Design review of a minibinder against a Verrucomicrobiales GAF domain-containing protein

The target was a GAF domain-containing protein from Verrucomicrobiales, possibly represented here by a single domain. Its binding site combined hydrophobic side chains on helices with stretches of strand and loops offering backbone hydrogen bonds.

Target sequence: MRMEYLDPRAWMNGILADFNCQTGTLHRADEAGQMLSLVAQVGVPAFLVERISKIPFGKGIAGVAAATREPVELCNLQQDLGGIAKPDAQKTQVSGSLAVPVFSKESGKVIGTLGVGMVEPHEFSEAEKERLKAVAESIAPWLESQQPAK

Starting binder, 69 residues: SDEGLLREIERALEALKRNRGSGISREEIRYLAILFHFAFEVLPADSEAWREARRAYEEFREVLEEIRQ

The predicted pose of the binder on its target:
Amino acid sequence: MRMEYLDPRAWMNGILADFNCQTGTLHRADEAGQMLSLVAQVGVPAFLVERISKIPFGKGIAGVAAATREPVELCNLQQDLGGIAKPDAQKTQVSGSLAVPVFSKESGKVIGTLGVGMVEPHEFSEAEKERLKAVAESIAPWLESQQPAK
Amino acid sequence: SDEGLLREIERALEALKRNRGSGISREEIRYLAILFHFAFEVLPADSEAWREARRAYEEFREVLEEIRQ
């Protein structure tokens, strides 16, 4: 009932307030597990929205979260891209950003990703990651109900 | 485009540098943080564009440290 009439933008604003974050994204995975498509966003500059409308699995924190089935922070991505452990990785950390996969309760497949971003550098605690994962679980039924016609 | 994103980062960073200490930088800081987040997500790893974004990020961090004083 409530999920069928959920306004994803209003839902996202509530999450951002709870996590003290300024940007949010919700993407839907295709059934082949290869591409994420943007379903909702808050706070993304208009000229960037098209750039993030389609994200391959394995690219960016959202794509990596989808591919690995684990939470991913931006600092994790920067460490991978550097190819070498850097002694001052914390110094190069950008704003706090976290993406988590959204799983179908029935199949266990990745059906999407939920991302949040904070303007300040921030390492998300395990508790914060678990909270966001729980939020992602709560939107999964709605996300599945919004399947594209194709 | 990669170049368009980098130009916007450079423009915003120069504006922040000019406005530091004025008390109007909070929105500019937020905007830049968002731009850097997406730059490191969308730019090809270890590309020239990615390295330029990284250097700009280091400048951004230095300005933030100055503002905190």
């Amino acid at each position: 009932m409530r999920m069928e009439y959920l306004d994803p933008r209003a839902w996202m604003n509530g999450i951002l307030a709870d996590f003290n974050c300024q940007t949010g994204t919700l993407h839907r995975a295709d059934e082949a597990g290869q591409m994420l498509s943007l379903v909702a966003q808050v706070g993304v500059p208009a000229f960037l929205v098209e750039r993030i409308s389609k994200i391959p699995f394995g690219k960016g924190i959202a794509g990596v979260a989808a591919a690995t089935r684990e939470p991913v922070e931006l600092c994790n991505l920067q460490q991978d891209l550097g190819g070498i452990a850097k002694p001052d990785a914390q110094k190069t950390q950008v704003s706090g950003s976290l993406a988590v996969p959204v799983f179908s309760k029935e199949s266990g497949k990745v059906i999407g990703t939920l991302g949040v971003g904070m303007v300040e550098p921030h390492e998300f605690s395990e508790a914060e990651k678990e909270r966001l994962k729980a939020v992602a679980e709560s939107i999964a039924p709605w996300l599945e109900s919004q399947q594209p016609a194709k | 485009s990669d170049e368009g994103l980098l130009r916007e980062i450079e423009r915003a960073l120069e504006a922040l540098k000019r406005n530091r200490g004025s008390g109007i930088s909070r929105e500019e800081i937020r905007y830049l943080a968002i731009l850097f987040h997406f730059a490191f997500e969308v730019l090809p790893a270890d590309s020239e564009a990615w390295r330029e974004a990284r250097r700009a990020y280091e400048e951004f961090r230095e300005v933030l440290e100055e503002i905190r004083q």

The binder's second helix supplied most of the starting interface, reaching from target P45, F47 and I52 to target I61, S97 and V119. The first helix met target F47 and R51, and the third met target Q93, V94 and P121. All structures and binding effects were predicted by computation, and none was measured experimentally. Each trial mutated the best binder so far, called the parent, and was compared with it.

Trial 1. R61I replaced a third-helix arginine that rested against target P121. The mutation was predicted to be tolerated, and the parent was retained. The isoleucine found no steady partner and the pose shifted: binder H37 gained contact with target I61, while binder F40 and A45 lost target V94 and L81, respectively. Gains and losses may have offset each other.

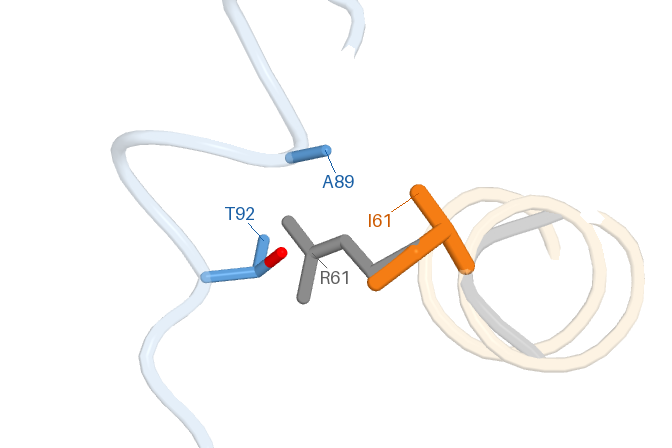
R61I near target A89 and T92, with the old binder laid onto the new pose, the old side chain gray, the new one orange and target residues blue. In every panel, a dashed line is a polar contact in that particular model; a bond that most other predictions lack is treated as absent in the text.

Trial 2. Y57D changed a third-helix tyrosine that lay against target Q93 and V94 and hydrogen-bonded to their backbone. The score was about level, so the parent stayed. The aspartate only grazed target V94, while binder E41 and W50 gained packing against target I61 and Q78. The tyrosine's contacts appeared to be replaceable.

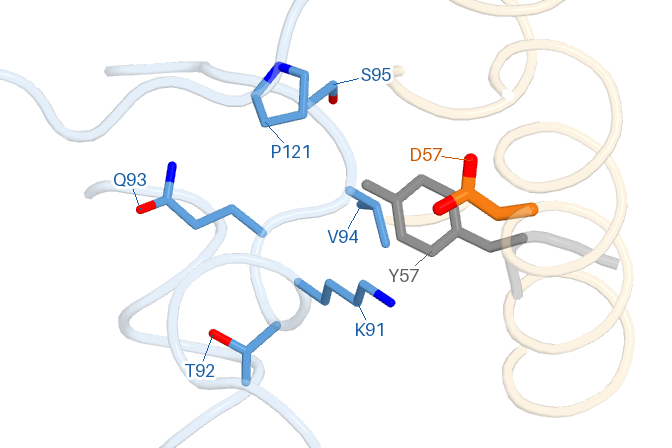
Y57D beside target Q93, V94 and neighboring residues.

Trial 3. R30Y put an aromatic ring on the second helix, where arginine had touched target Q22 and V119. It was predicted to be tolerated and was not carried forward. The variant could not be placed with confidence, leaving the tyrosine's contacts unknown.

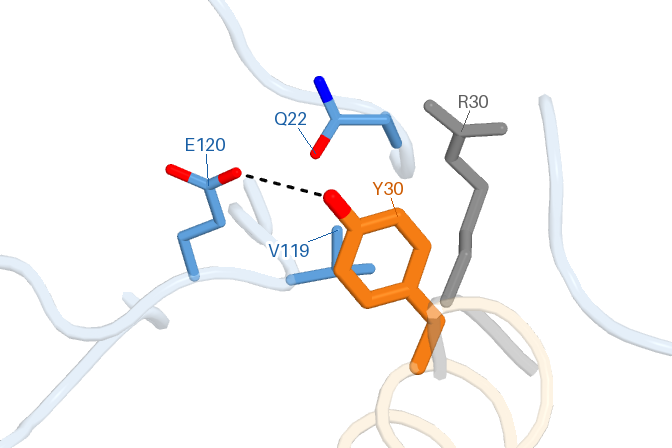
R30Y with target Q22, V119 and E120.

Trial 4. E41D/Y57Q/E66A altered the second and third helices. Binder E41 had touched target G60 and hydrogen-bonded to the backbone of target I61, binder Y57 had engaged target Q93 and V94, and binder E66 had no steady partner. The combination was superior by the score and became the parent. The shorter D41 kept the backbone bond, Q57 lay against target V94, and binder I34 and F60 gained target V119 and V94, respectively. Smaller side chains may have let the helices settle better, but no single mutation could be credited.

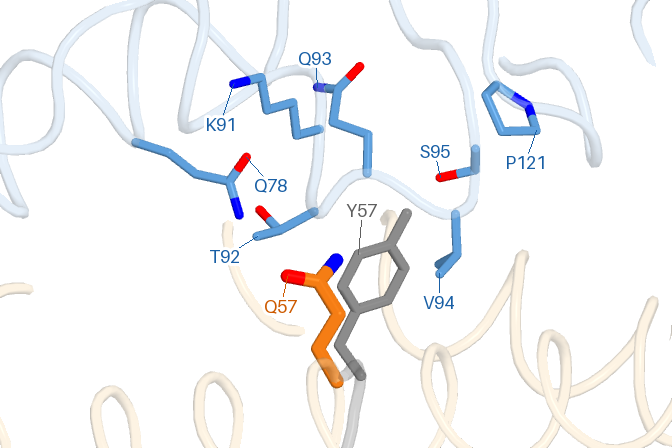
Y57Q among target T92, Q93, V94 and S95.

Trial 5. F40L/D41S/V42P changed the end of the second helix. Binder F40 had contacted target L74 and Q78, D41 had bonded to the target I61 backbone, and V42 had touched target R51 and made backbone hydrogen bonds to target R51 and K59. Predicted to be severely damaging, the set was dropped. No reliable pose emerged. Proline could have distorted the helix end, although the other two mutations also removed interface side chains.

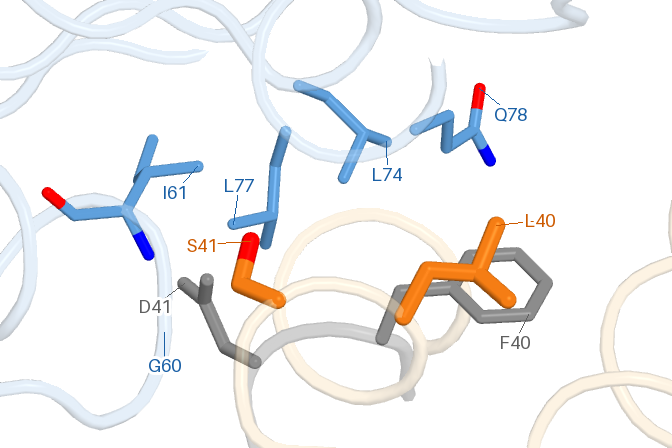
D41S and F40L near target G60, I61, L74 and Q78.

Trial 6. D46G removed a binder loop side chain that only brushed target L81. The change was predicted to be neutral, and the parent stood. Glycine made no steady contact, consistent with a peripheral position that had little to lose.

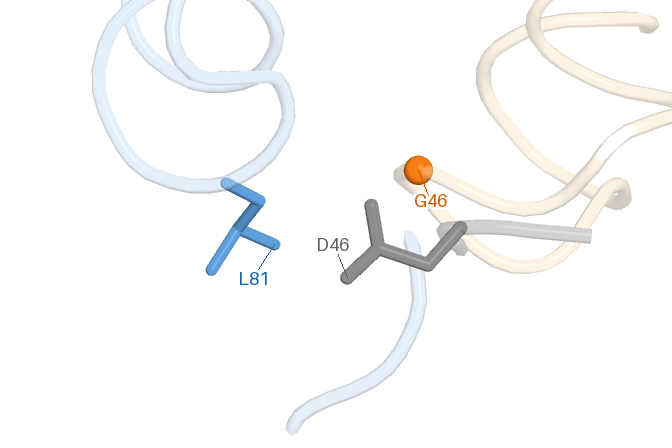
D46G beside target L81.

Trial 7. S1L/H37Y/L43I replaced the terminal serine, whose backbone bonded to target R51, a second-helix histidine lying on target S97, and a loop leucine at the fringe of target R51 and K59. The variant was inferior by the score and was discarded. Its placement was uncertain. Tyrosine may have been too bulky for the strand surface around target S97, but this trial did not isolate it.

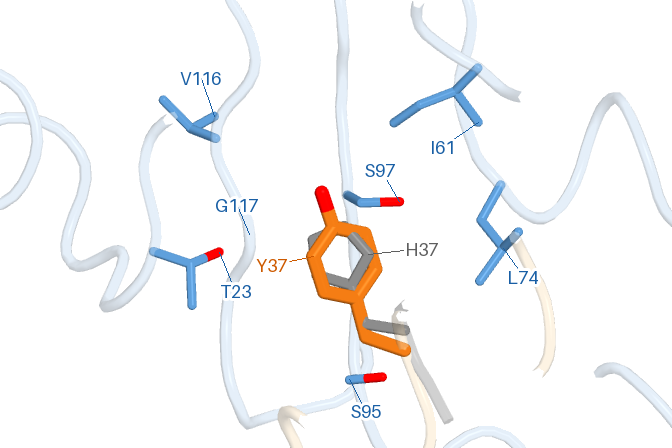
H37Y with target T23, S95, S97 and G117.

Trial 8. D41L exchanged the aspartate bonded to the target I61 backbone for a hydrophobic residue of similar size. This was predicted to be damaging, and aspartate was kept. There was no trustworthy pose to inspect, but a leucine side chain cannot accept a hydrogen bond, so the target loop probably lost a useful polar partner.

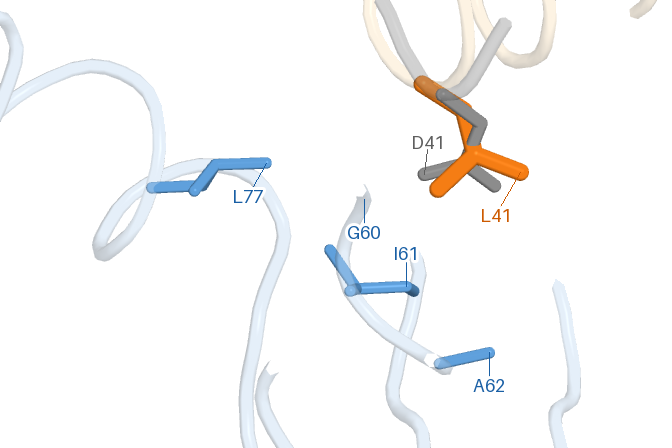
D41L near target G60, I61, A62 and L77.

Trial 9. H37M substituted a flexible, nonpolar side chain for the histidine on target S97. The mutation was predicted to be advantageous and entered the parent. Methionine reached target T23, S95, G117, M118 and V119, and the backbone of binder A33 gained a hydrogen bond to target S95. An unbranched chain probably followed the surface over target G117 more closely than a rigid ring could.

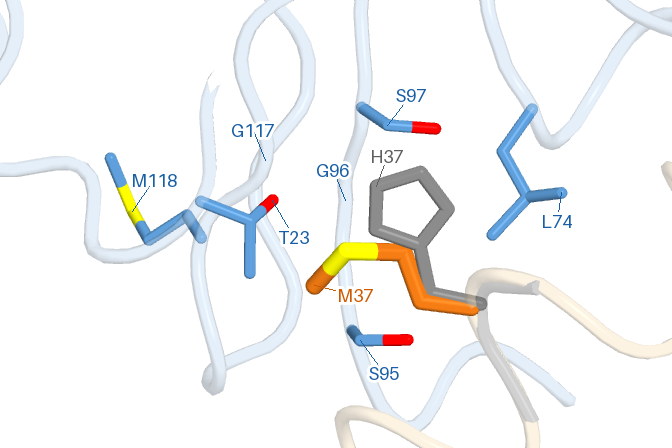
H37M among target T23, S95, S97, G117 and M118.

Trial 10. E8I/V42A/W50Y touched all three helices. Binder E8 had rested on target F47, V42 had engaged target R51 and K59, and W50 had skimmed target L77 and Q78. By the score the result was inferior, and it was set aside. I8 still met target F47 and Y50 remained marginal, but A42 kept only a faint contact with target K59, and binder D2 lost its salt bridge to target R51. Loosening around that arginine was a plausible cause, though the mutations were not separated.

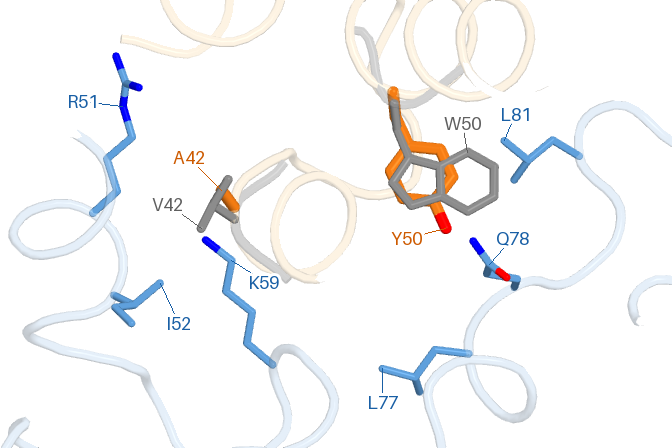
V42A and W50Y with target R51, K59, L77 and Q78.

Trial 11. E58H replaced a third-helix glutamate lying against target T92. The score changed little, and the parent remained. Histidine made the same contact, which suggested that the negative charge was not needed there.

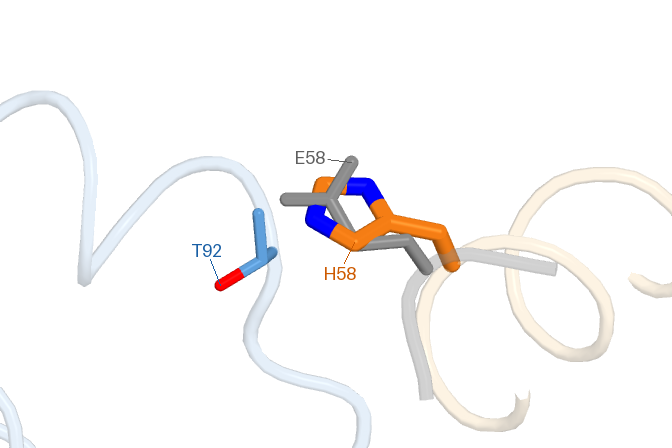
E58H beside target T92.

Trial 12. M37Y placed tyrosine where methionine had spanned target T23, S95 and G117 through V119. It was far inferior by the score and was rejected. No dependable pose was obtained. Here the loss belonged to one mutation, supporting the inference from trial 7 that this surface had too little room for so large and rigid a ring.

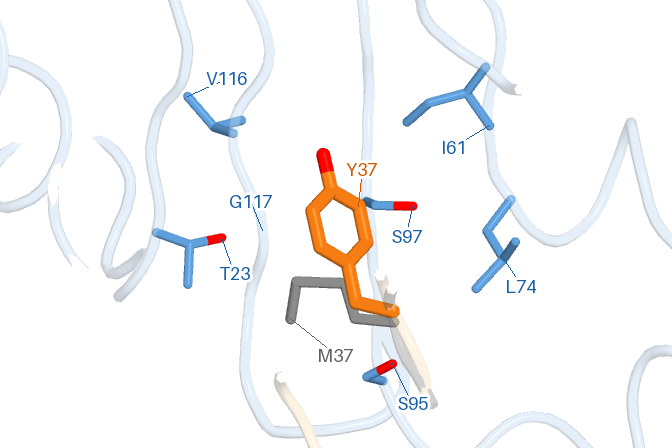
M37Y near target T23, S95, S97 and G117.

Trial 13. S1L/F36G/F60L changed the serine whose backbone bonded to target R51, along with two phenylalanines that met target V94 from the second and third helices. The combination was predicted to be strongly damaging and went no further. Its binding geometry was unresolved. Removing both rings may have uncovered target V94, and glycine may have destabilized the helix, but a contribution from S1L could not be excluded.

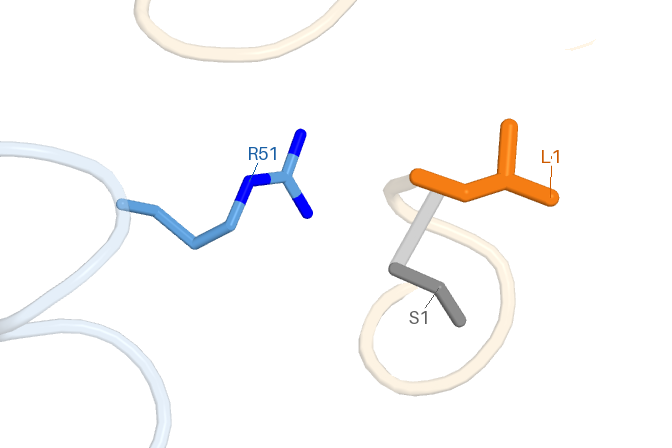
S1L beside target R51, with the variant laid onto the earlier design's pose.

Trial 14. R30K/Y31E/D41Q altered the second helix, where R30 had touched target V119, Y31 had touched target P45, and D41 had met target G60 and the I61 backbone. Together they were predicted to be tolerated, leaving the parent in place. K30 made only a glancing contact, E31 had no steady one, and binder A33 lost its bond to target S95. Q41 preserved the backbone bond and packed against target I61, suggesting that a neutral acceptor could serve at this position.

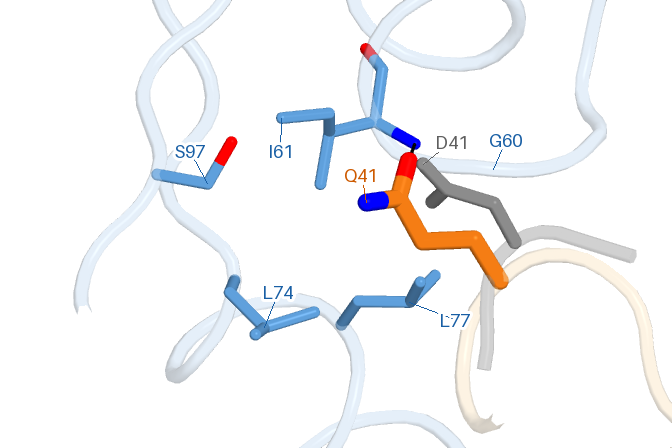
D41Q with target G60, I61, L74 and S97.

Trial 15. V42L enlarged the valine that lay against target R51 and bonded through its backbone to target R51 and K59. Superior by the score, this variant became the parent. Leucine kept the packing on target R51 and extended to target I52, although binder M37 and F38 lost target T23. The longer reach into a hydrophobic patch probably outweighed those losses, and leucine's greater preference for helices may also have helped.

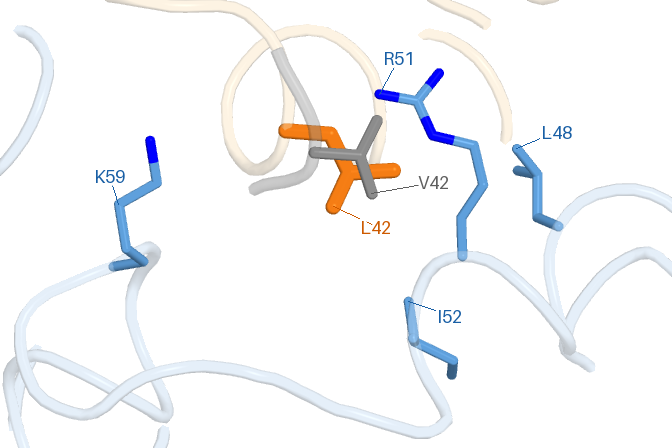
V42L among target L48, R51, I52 and K59.

Trial 16. L42M swapped the leucine on target R51 and I52 for an unbranched residue. The swap was predicted to be tolerated, and leucine stayed. Methionine contacted target L48 and R51, while binder R54 gained target A89 and T92 and binder Q57 gained target T92. Either long hydrophobic side chain seemed to suit the patch, and the added contacts brought no clear benefit.

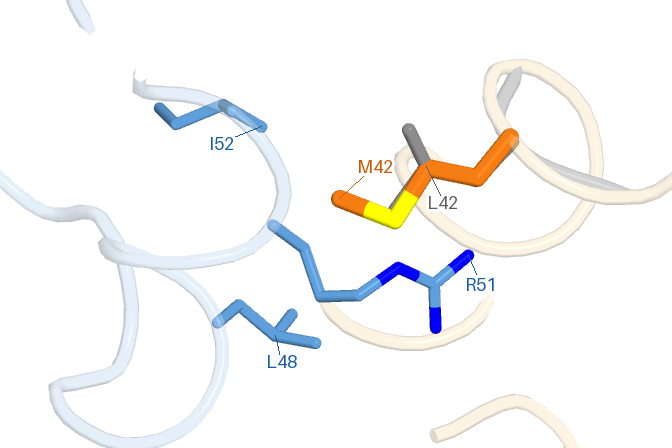
L42M with target L48, R51 and I52.

Trial 17. D2S/Y31W/D41F replaced the aspartate paired with target R51, the tyrosine on target P45 and the aspartate at target G60 and I61. The score placed it far below the parent, and it was abandoned. W31 reached target P45 and F47, and F41 lay on target I55 and G60, but the salt bridge and the bond to the target I61 backbone were gone. Binder F40 also lost target L74. Added aromatic packing apparently failed to make up for these interactions, in keeping with D41L, although each mutation's share was unknown.

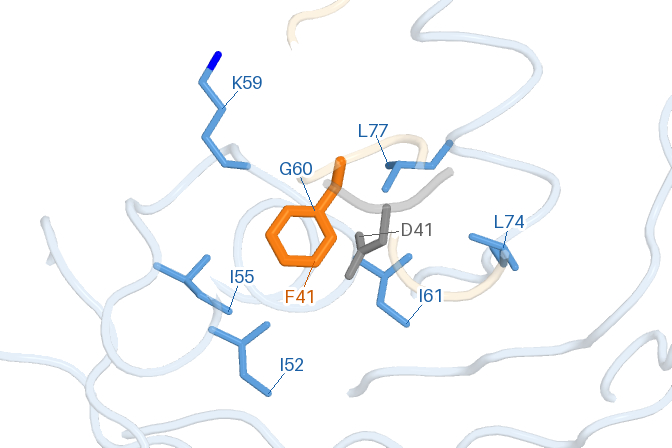
D41F near target I55, G60, I61 and L74.

Trial 18. E58R reversed the charge of a residue that now only grazed target T92. Its predicted effect was neutral, so the parent was unchanged. Arginine had no steady partner, while binder R54 gained a hydrogen bond to target T92. As with E58H, charge appeared to matter little here.

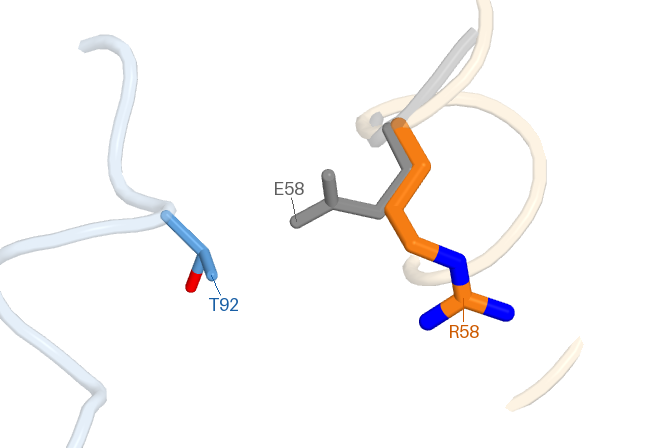
E58R beside target T92.

Trial 19. L5I/E52Q/R61I changed a leucine on target F47 and L48, a glutamate without steady contacts, and an arginine that touched target T92 and V94 and bonded to the target K91 backbone. The set was predicted to be tolerated but was not adopted. Binder I5 kept only target L48, Q52 still had no steady partner, and binder I61 kept the packing without the hydrogen bond. Binder A45 gained target L81. The remaining nonpolar contacts may have been sufficient.

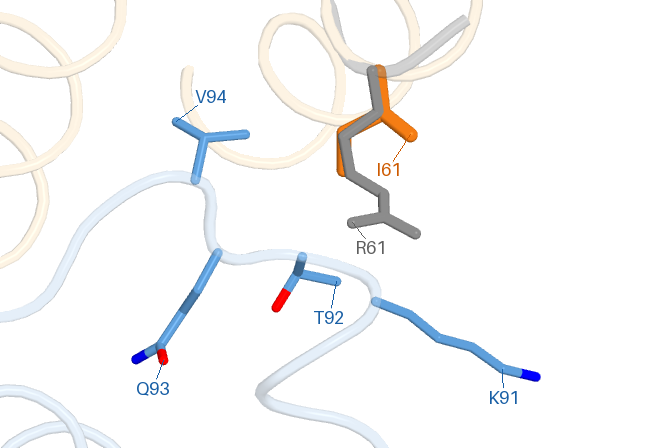
R61I with target K91, T92, Q93 and V94.

The best design came from trial 15 and carried H37M/E41D/V42L/Y57Q/E66A. It was far superior to the starting binder by the score, and its interface was predicted with confidence.

Final binder sequence: SDEGLLREIERALEALKRNRGSGISREEIRYLAILFMFAFDLLPADSEAWREARRAQEEFREVLEAIRQ

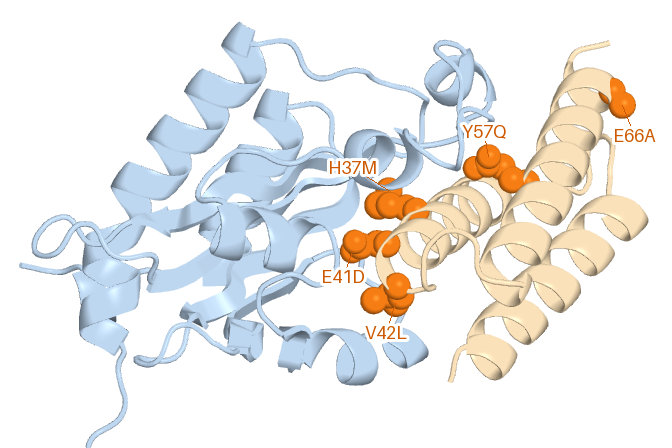
The whole final complex, with the target pale blue, the binder pale orange and side chains that differ from the start as orange spheres.

The predictions favored an interface carried by the binder's second helix. Position 37 did best with a flexible methionine against target S95, S97, G117 and M118. Position 41 called for a hydrogen-bond acceptor facing the target I61 backbone, a role that aspartate, glutamate and glutamine each filled. Position 42 preferred leucine or methionine beside target R51 and its hydrophobic neighbors.

Around these, binder I34, L35 and F38 covered the target patch containing P45, F47, L48 and I52. Binder F40 met target L74, binder F36 and F60 met target V94, and binder D2 paired with target R51. None was mutated alone, so the case for keeping these hydrophobic residues and the salt bridge rested on modelled contacts and, for some, on combined mutations. Binder positions 30, 46, 57, 58 and 61 were permissive toward the substitutions tried.

The predictions argued most directly against tyrosine at binder position 37 and a hydrophobic residue at 41. With less certainty, because other mutations accompanied them, they also disfavored alanine or proline at 42, removal of the phenylalanines at 36, 40 and 60, and loss of the salt bridge to target R51.